Biochemist: How does an antibody grip a surface that mixes long, positively charged side chains with a greasy, aromatic loop? That is the problem posed by Killer protein, from Pseudomonadota.

The target sequence: MIKKFRHKGLKRFFDDPRYTDKRGISAIIADRLIVILDALDTIEKAEEMDIVGLYFHGLKGQRKGEYSVRVTGNWRITWRMDGNDVIDLNLEDYH

The starting Fv: VH: QVQLQQSGTELKKPGASVKISCKATGYTYIFIVIEWIKQRPGHGLEWIGEIDLRDGDTNYNENFKGKATFTANTSSNTVYMQLSSLTSEDSAVYYCAREGSGIPFAYWGQGTLVTVSA VL: DIVMTQSQKFMSTSVGDRVSVTCKASQNVDDELAWYQEKPGQSPKTLIYSIDDRASGVPDRFTGSASGTDFTLTITNVQSEDLAEYFCQQGHNLPFTFGGGTKLEIK

Co-folded model of the target and the binder:
């Protein structure tokens, strides 16, 4: 389950049961975020996000222990695992 | 296993257009992002852009905006790249490719040769 | 755009040798660096992803490494079937960009 966020706008978006609070979220990525967030809330291991089209991988070096999927374009979601829970969930723009 | 099947060789005159297909087989998933790559002798590999087969979302390399246009037919698992206003600079092999396990170009189509000559 | 530079366009080697193909990124690409092999008459094939992870079925004589933005593909015990062109590619930022390629010739 998703337990902790690093991104304020992403947390507001997820906490809205209808995914309508988009403050701090680009509208063009919202539909993809819904799918990714719903999946993240159900996983028990990070590797379950290795889904075709998400560009899933574990990060290396100073970010070792973080995981990444691509939302679209240069947008990424990153997180860590605490047991079976998703923590440090962040939305990153690599522009 | 996923296979990417591309349409065949194209011979075109300057000023014409061409439409290349790439059919993805062997799976159904939430996202299917198809990458397009140009390979010209002496110029290496250039990323043209990408299209999500499921929802038609696109990202273009700025260098190919106005040149390349992507479309998708979800019911046939096929994406298309149209190249407009062809010149000799468009003569190349064009690949489609797909991600797998975080590898951006894990699976490649067989390539489509486009030749533009007067 | 992130420029990927492979300064050696051609390399010649012999069976059993060790060779290193180099690639430099113009800016940070984190771990999102891959190597591809293109043999004559074939489509490109992934060798290495995430700097140093081998793709399935790739022999362990292919290894990847990095120092900052300098990336290296090392081939030990070179075999005749390693005759190919090798490309680096960054997946950090769109547009995805490739190095210019290094053609490895086997004597």
């Amino acid at each position: 389950m998703i337990k902790k966020f690093r991104h304020k706008g992403l947390k507001r978006f997820f906490d809205d049961p209808r995914y309508t609070d988009k403050r701090g979220i680009s509208a063009i990525i919202a539909d993809r975020l819904i799918v990714i967030l719903d999946a993240l809330d159900t996983i028990e291991k990070a590797e379950e996000m290795d889904i075709v089209g998400l560009y899933f991988h574990g990060l290396k070096g100073q970010r070792k222990g973080e995981y990444s999927v691509r939302v679209t374009g240069n947008w990424r979601i990153t997180w860590r695992m605490d047991g079976n829970d998703v923590i440090d969930l962040n939305l990153e723009d690599y522009h | 296993q996923v296979q990417l099947q591309q349409s065949g060789t194209e011979l075109k005159k300057p000023g014409a257009s061409v439409k290349i297909s790439c059919k993805a087989t062997g799976y159904t998933y939430i996202f299917i992002v198809i990458e397009w790559i140009k390979q010209r002798p002496g110029h290496g590999l250039e990323w043209i852009g990408e299209i999500d087969l499921r929802d038609g979302d696109t990202n273009y390399n700025e260098n190919f905006k106005g040149k390349a246009t992507f479309t998708a037919n979800t019911s046939s698992n096929t994406v298309y790249m149209q190249l407009s206003s062809l010149t000799s600079e468009d003569s190349a092999v064009y690949y489609c490719a797909r991600e797998g396990s975080g590898i951006p170009f894990a699976y490649w189509g067989q390539g489509t040769l486009v030749t533009v000559s007067a | 755009d992130i420029v990927m530079t492979q300064s050696q366009k051609f390399m010649s080697t012999s069976v059993g040798d060790r060779v290193s193909v180099t690639c430099k990124a113009s800016q940070n690409v984190d771990d999102e660096l891959a190597w591809y092999q293109e043999k004559p008459g074939q489509s490109p094939k992934t060798l290495i992803y995430s700097i140093d992870d081998r793709a399935s079925g790739v022999p362990d004589r292919f290894t990847g490494s990095a120092s900052g933005t300098d990336f290296t593909l090392t081939i030990t015990n070179v075999q005749s079937e390693d005759l190919a062109e090798y490309f680096c590619q960054q997946g950090h930022n769109l547009p995805f960009t490739f190095g210019g390629g290094t053609k490895l010739e086997i004597k």

Structural biologist: The structures and binding changes all come from computer prediction, with nothing measured at the bench. Numbering runs sequentially along each chain. Antibody residues are marked heavy or light, and unmarked ones are the target's. Each mutant is compared with the template, the best design so far.

Biochemist: What does light E32D + H92Y do?

Structural biologist: Predicted affinity is about the same. In CDR-L1, the shorter acid keeps the salt bridge to R76 and hydrogen-bonds to H57 instead of resting against it. In CDR-L3, tyrosine preserves histidine's backbone bond to R76 and its packing on Y94. The template stays.

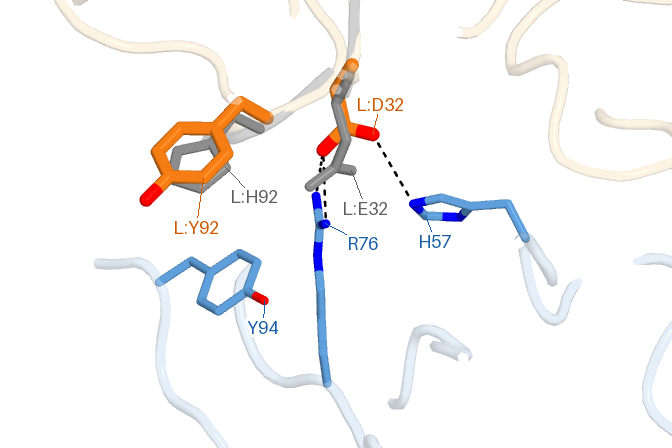
Light E32D + H92Y near H57, R76 and Y94, with old side chains gray, new ones orange and target residues blue. Only one of the repeated predictions is pictured each time, with dashes for its possible hydrogen bonds; a bond that most other predictions lack is treated as absent in the text.

Biochemist: And light N93R?

Structural biologist: It is predicted to be tolerated, with no real gain, and is not kept. This CDR-L3 asparagine hydrogen-bonds to the Y94 backbone, whereas arginine lies against H95, apparently an even trade.

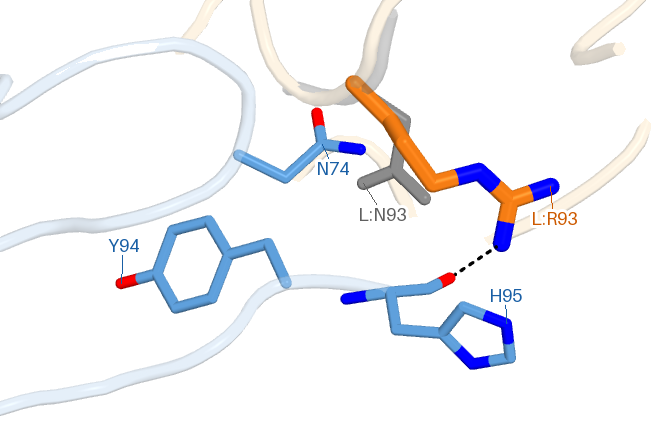
Light N93R beside N74, Y94 and H95.

Biochemist: What about light D31H + D53Y?

Structural biologist: That mutant is predicted to bind more weakly. Both aspartates engage K60, light D31 through the lysine's backbone and light D53, in CDR-L2, through a salt bridge. Histidine and tyrosine still touch K60, and tyrosine hydrogen-bonds to it, but that charge pair is gone. Removing negative charge around a lysine is a plausible cause.

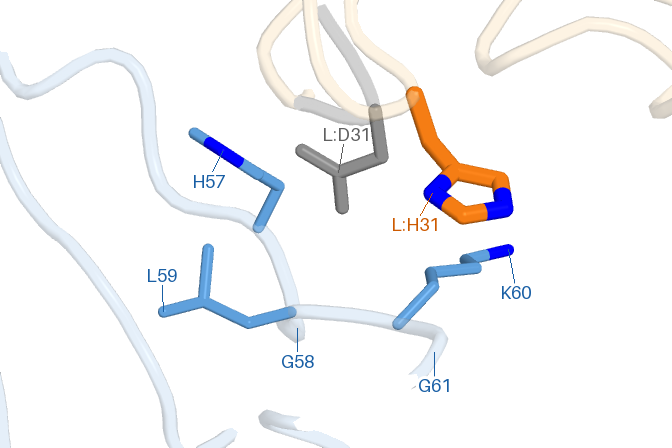
Light D31H beside the target stretch from H57 to G61.

Biochemist: How does heavy F31V fare?

Structural biologist: The calculation strongly disfavors it. The phenylalanine in CDR-H1 nestles against R32, V35, G53 and L54, a largely nonpolar patch if you include the arginine's stalk. With valine, the antibody cannot be placed reliably, which suggests that the ring is an anchor.

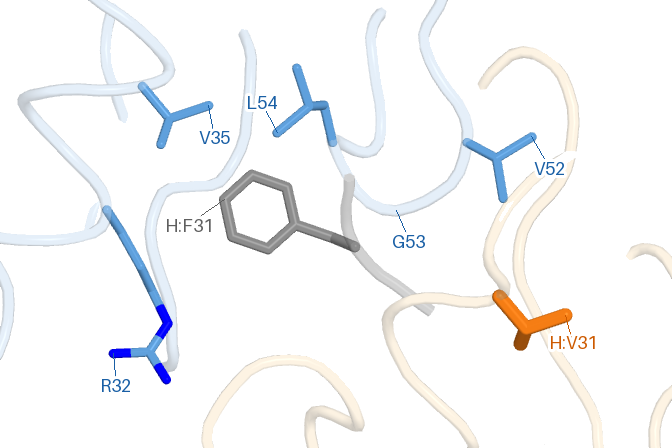
Heavy F31V, laid onto the earlier design's pose, near R32, V35, V52, G53 and L54.

Biochemist: Suppose we combine heavy D57I + light N93R?

Structural biologist: Predicted affinity is higher, and this becomes the template. In CDR-H2, isoleucine gives up aspartate's salt bridge to R32 and hydrogen bond to T72, but still packs on R32. Light R93 lies against Y94 and H95. Elsewhere, heavy E35 gains a salt bridge to R70, while CDR-H3 loses hydrogen bonds to D50 and F56. Since light N93R alone changes little, I suspect the isoleucine, perhaps because it suits the arginine's stalk, though the swaps may cooperate.

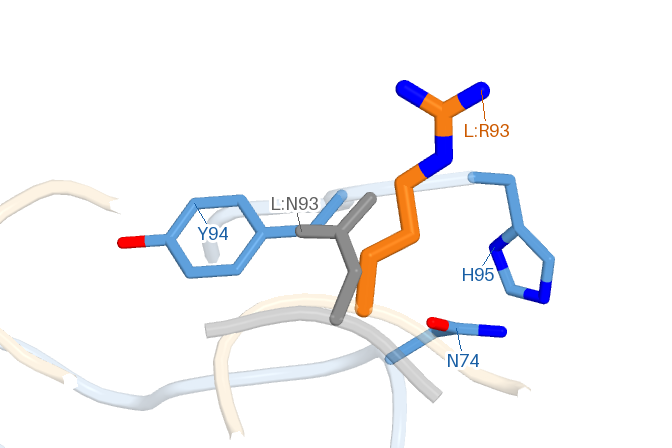
Light N93R with N74, Y94 and H95.

Biochemist: On that template, what about heavy F31M + G102P?

Structural biologist: Together they are expected to hurt, so both are dropped. Methionine finds no stable contact where the ring sat. In CDR-H3, glycine skims D50, Y55 and F56, while proline only grazes F56. Either the lost packing or a stiffer loop could be responsible.

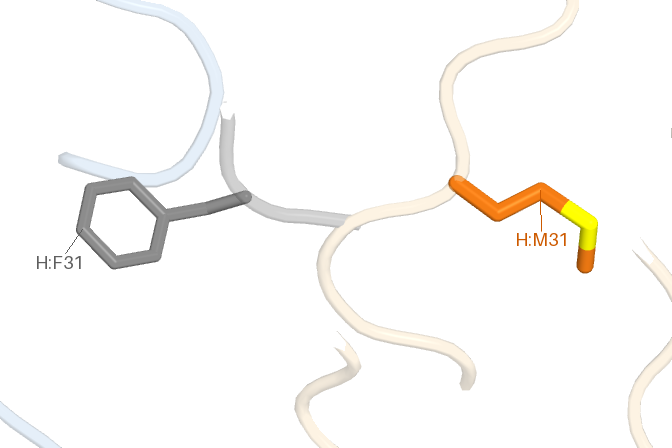
Heavy F31M, with the old binder laid onto the new pose and no target residue close enough to draw.

Biochemist: And light H92F?

Structural biologist: The calculation is indifferent, so histidine stays. Phenylalanine keeps the backbone bond to R76 and the packing on Y94. Histidine, tyrosine and phenylalanine all seem to supply an adequate ring here.

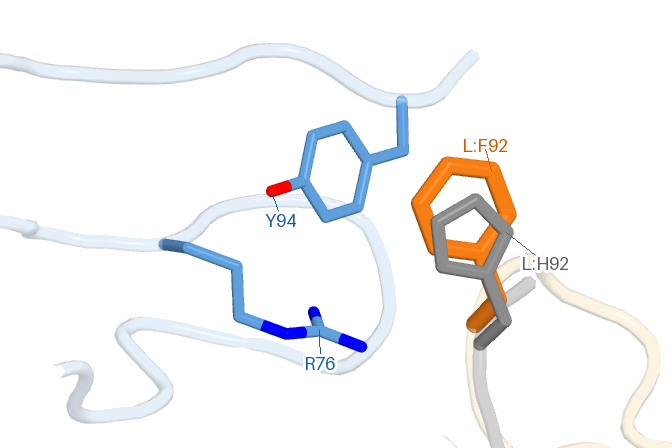
Light H92F beside R76 and Y94.

Biochemist: What comes of heavy V33D + light F96E?

Structural biologist: The pair is predicted to be severely damaging. In CDR-H1, valine only brushes R70, whereas aspartate forms salt bridges with R32 and R70. In CDR-L3, however, glutamate hardly reaches R70, which phenylalanine packed against. Losing that ring, or burying more charge near existing acids, may outweigh the new bridges.

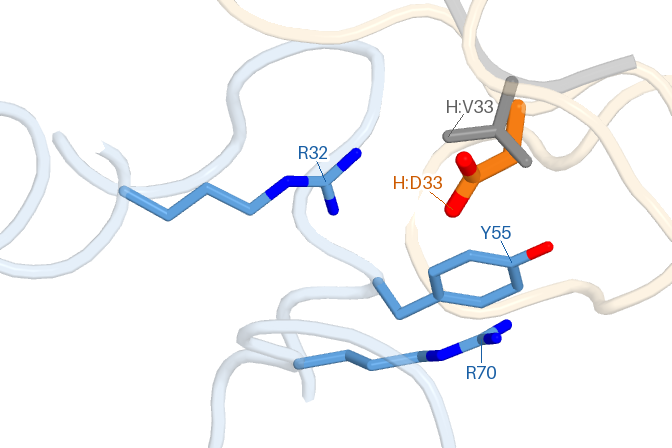
Heavy V33D near R32, Y55 and R70.

Biochemist: How about heavy F31Y + light D52S?

Structural biologist: Predicted affinity is lower. Tyrosine merely skims the patch that phenylalanine fills, perhaps because its hydroxyl fits poorly. Serine in CDR-L2 forfeits aspartate's salt bridge to K60. Both contacts suffer, so I cannot apportion the blame.

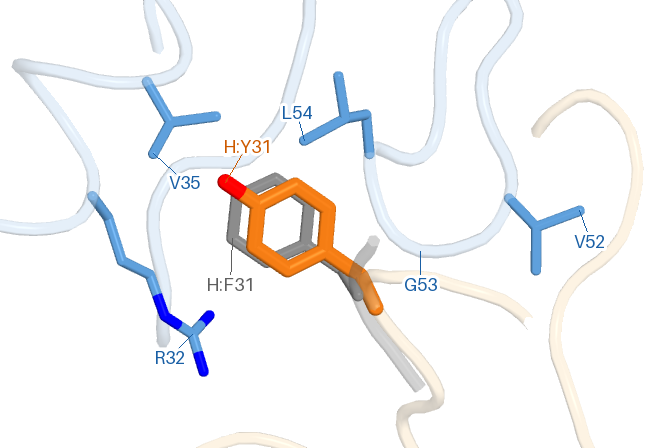
Heavy F31Y near R32, V35, V52, G53 and L54.

Biochemist: And heavy G102H?

Structural biologist: It is predicted to bind far more weakly. Where glycine made only glancing contact, histidine hydrogen-bonds to the F56 backbone. But heavy E35 loses its bond to Y55, and heavy E99 its bond to the G53 backbone. A side chain here probably disturbs how CDR-H3 sits.

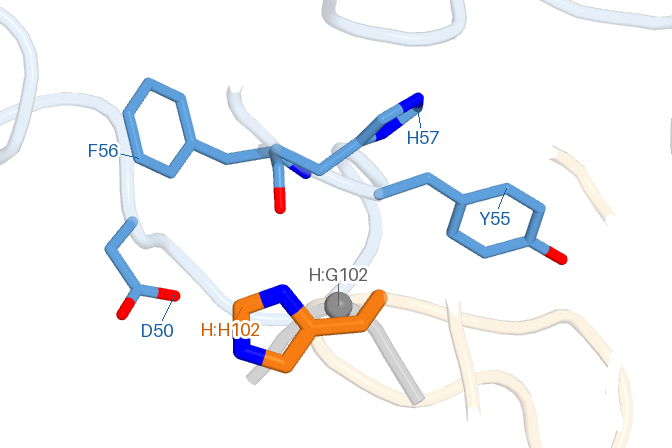
Heavy G102H beside D50, Y55, F56 and H57.

Biochemist: What does light G91L do?

Structural biologist: This swap is strongly favored by the calculation and joins the template. Leucine makes the same backbone bond to R76 as glycine, so its own contacts do not explain the gain. Elsewhere, heavy N59 gains a hydrogen bond to T72 and light F96 settles against G73, though light S50 loses its bond to K60. Leucine may brace CDR-L3 from within the antibody.

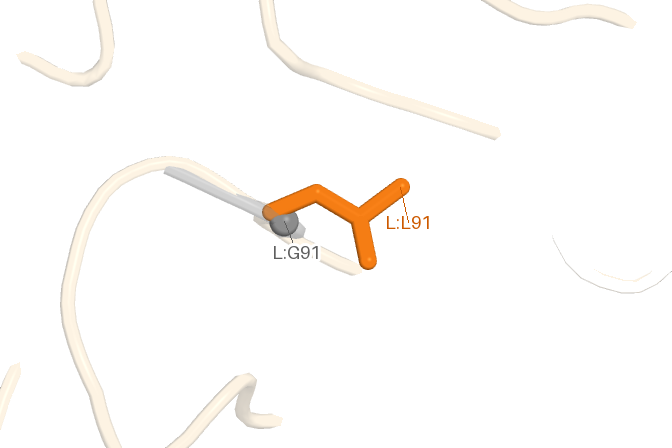
Light G91L, with no target residue close enough to draw.

Biochemist: From there, what about light D30E?

Structural biologist: Predicted affinity hardly moves, and the swap is left out. This CDR-L1 aspartate only grazes Y94, and glutamate has no lasting partner, as might be expected at the rim.

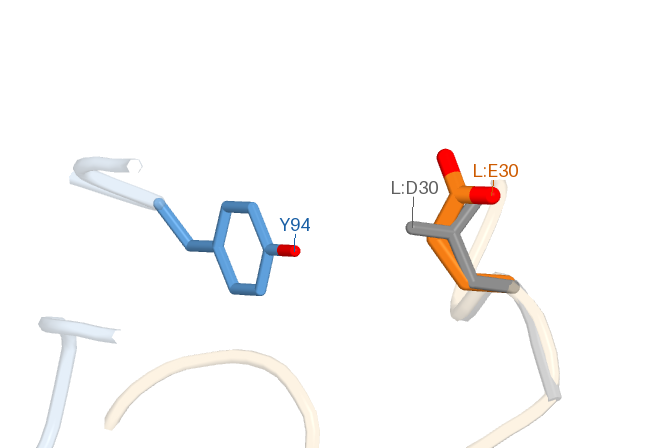
Light D30E near Y94.

Biochemist: And heavy I30K?

Structural biologist: It is expected neither to help nor to hurt, so isoleucine remains. Lysine loosens this CDR-H1 residue's packing on V35, which suggests that the contact is dispensable.

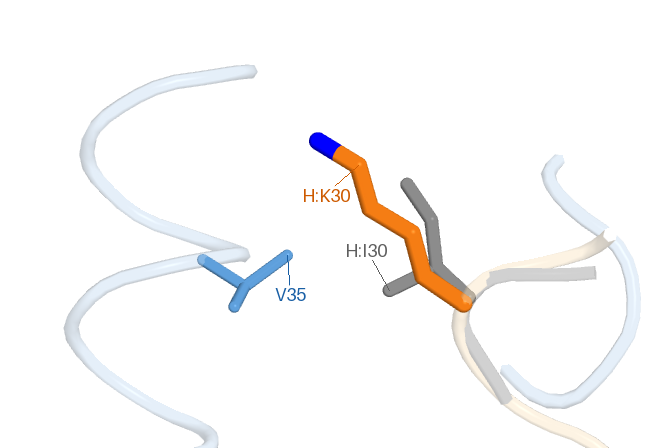
Heavy I30K near V35.

Biochemist: What happens with heavy G102D + light D30N?

Structural biologist: Predicted affinity is much lower. In this template, glycine's backbone hydrogen-bonds to D50, and aspartate instead puts a negative charge beside that acid. The heavy E35 bond to Y55 and heavy E99 bond to G53 vanish, as they do with histidine, so crowding may matter as well as repulsion. Light N30 stays peripheral and looks the less likely culprit.

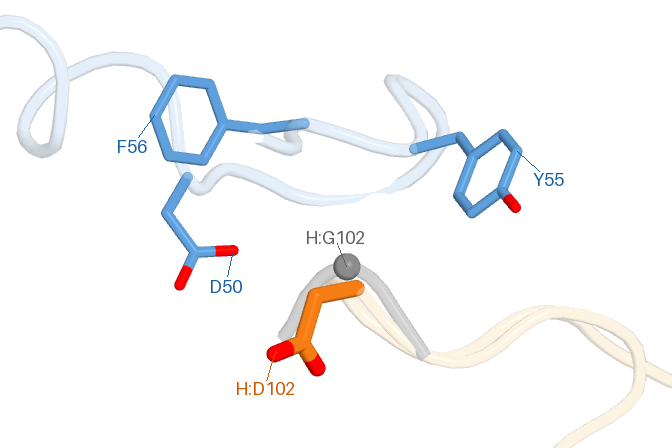
Heavy G102D beside D50, Y55 and F56.

Biochemist: And heavy F31L + V33T?

Structural biologist: The calculation disfavors it. Leucine only brushes the patch and no longer reaches V35, while threonine loses valine's faint contacts with R32, G53 and Y55. Greasiness alone may not replace the ring, although threonine could share the cost.

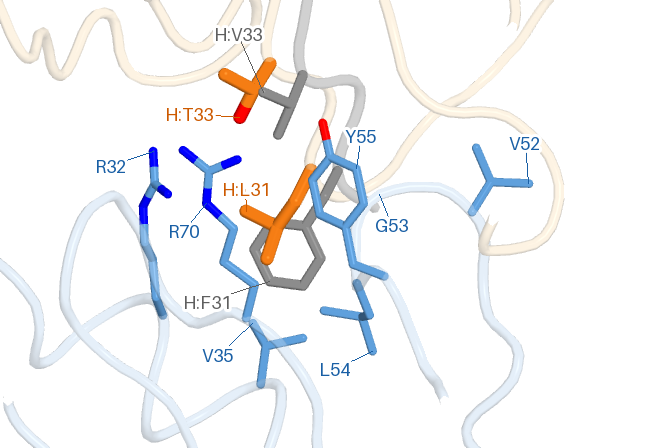
Heavy F31L + V33T near R32, V35, V52, G53, L54, Y55 and R70.

Biochemist: Which design comes out best overall?

Structural biologist: The one carrying heavy D57I and light G91L + N93R. It is predicted to bind far more tightly than the start, with a confidently modelled interface.

Its sequence: VH: QVQLQQSGTELKKPGASVKISCKATGYTYIFIVIEWIKQRPGHGLEWIGEIDLRDGITNYNENFKGKATFTANTSSNTVYMQLSSLTSEDSAVYYCAREGSGIPFAYWGQGTLVTVSA VL: DIVMTQSQKFMSTSVGDRVSVTCKASQNVDDELAWYQEKPGQSPKTLIYSIDDRASGVPDRFTGSASGTDFTLTITNVQSEDLAEYFCQQLHRLPFTFGGGTKLEIK

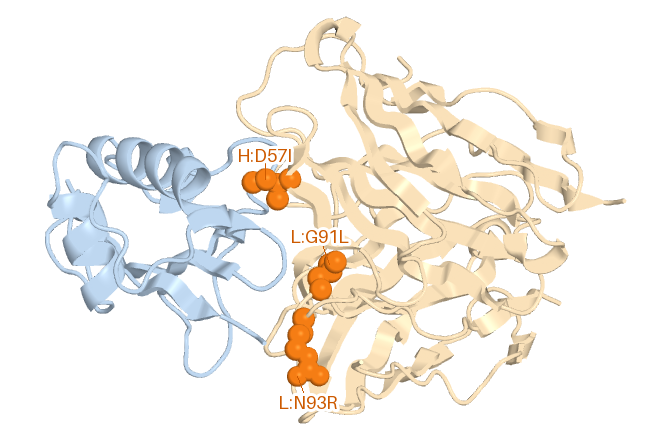
The final complex, with the target pale blue, the antibody pale orange and side chains that differ from the start as orange spheres.

Biochemist: So what does this target want?

Structural biologist: The predictions favor phenylalanine at heavy 31 against the patch around V35 and L54, and glycine at heavy 102 beside D50. They favor leucine at light 91 and, at least alongside light R93, isoleucine at heavy 57 against R32.

Acids meet the target's positive charges: heavy D52 and D55 at R32, heavy E35 and E50 at R70, light E32 at R76, and light D31, D52 and D53 around K60. Light 92 accepts any of the rings tried, while heavy 30, light 30 and light 93 look forgiving.

The calculation argues against shrinking heavy F31 or adding bulk at heavy 102. On evidence from paired swaps, it also discourages stripping acids from around K60, or replacing nonpolar residues near R70 with still more acids.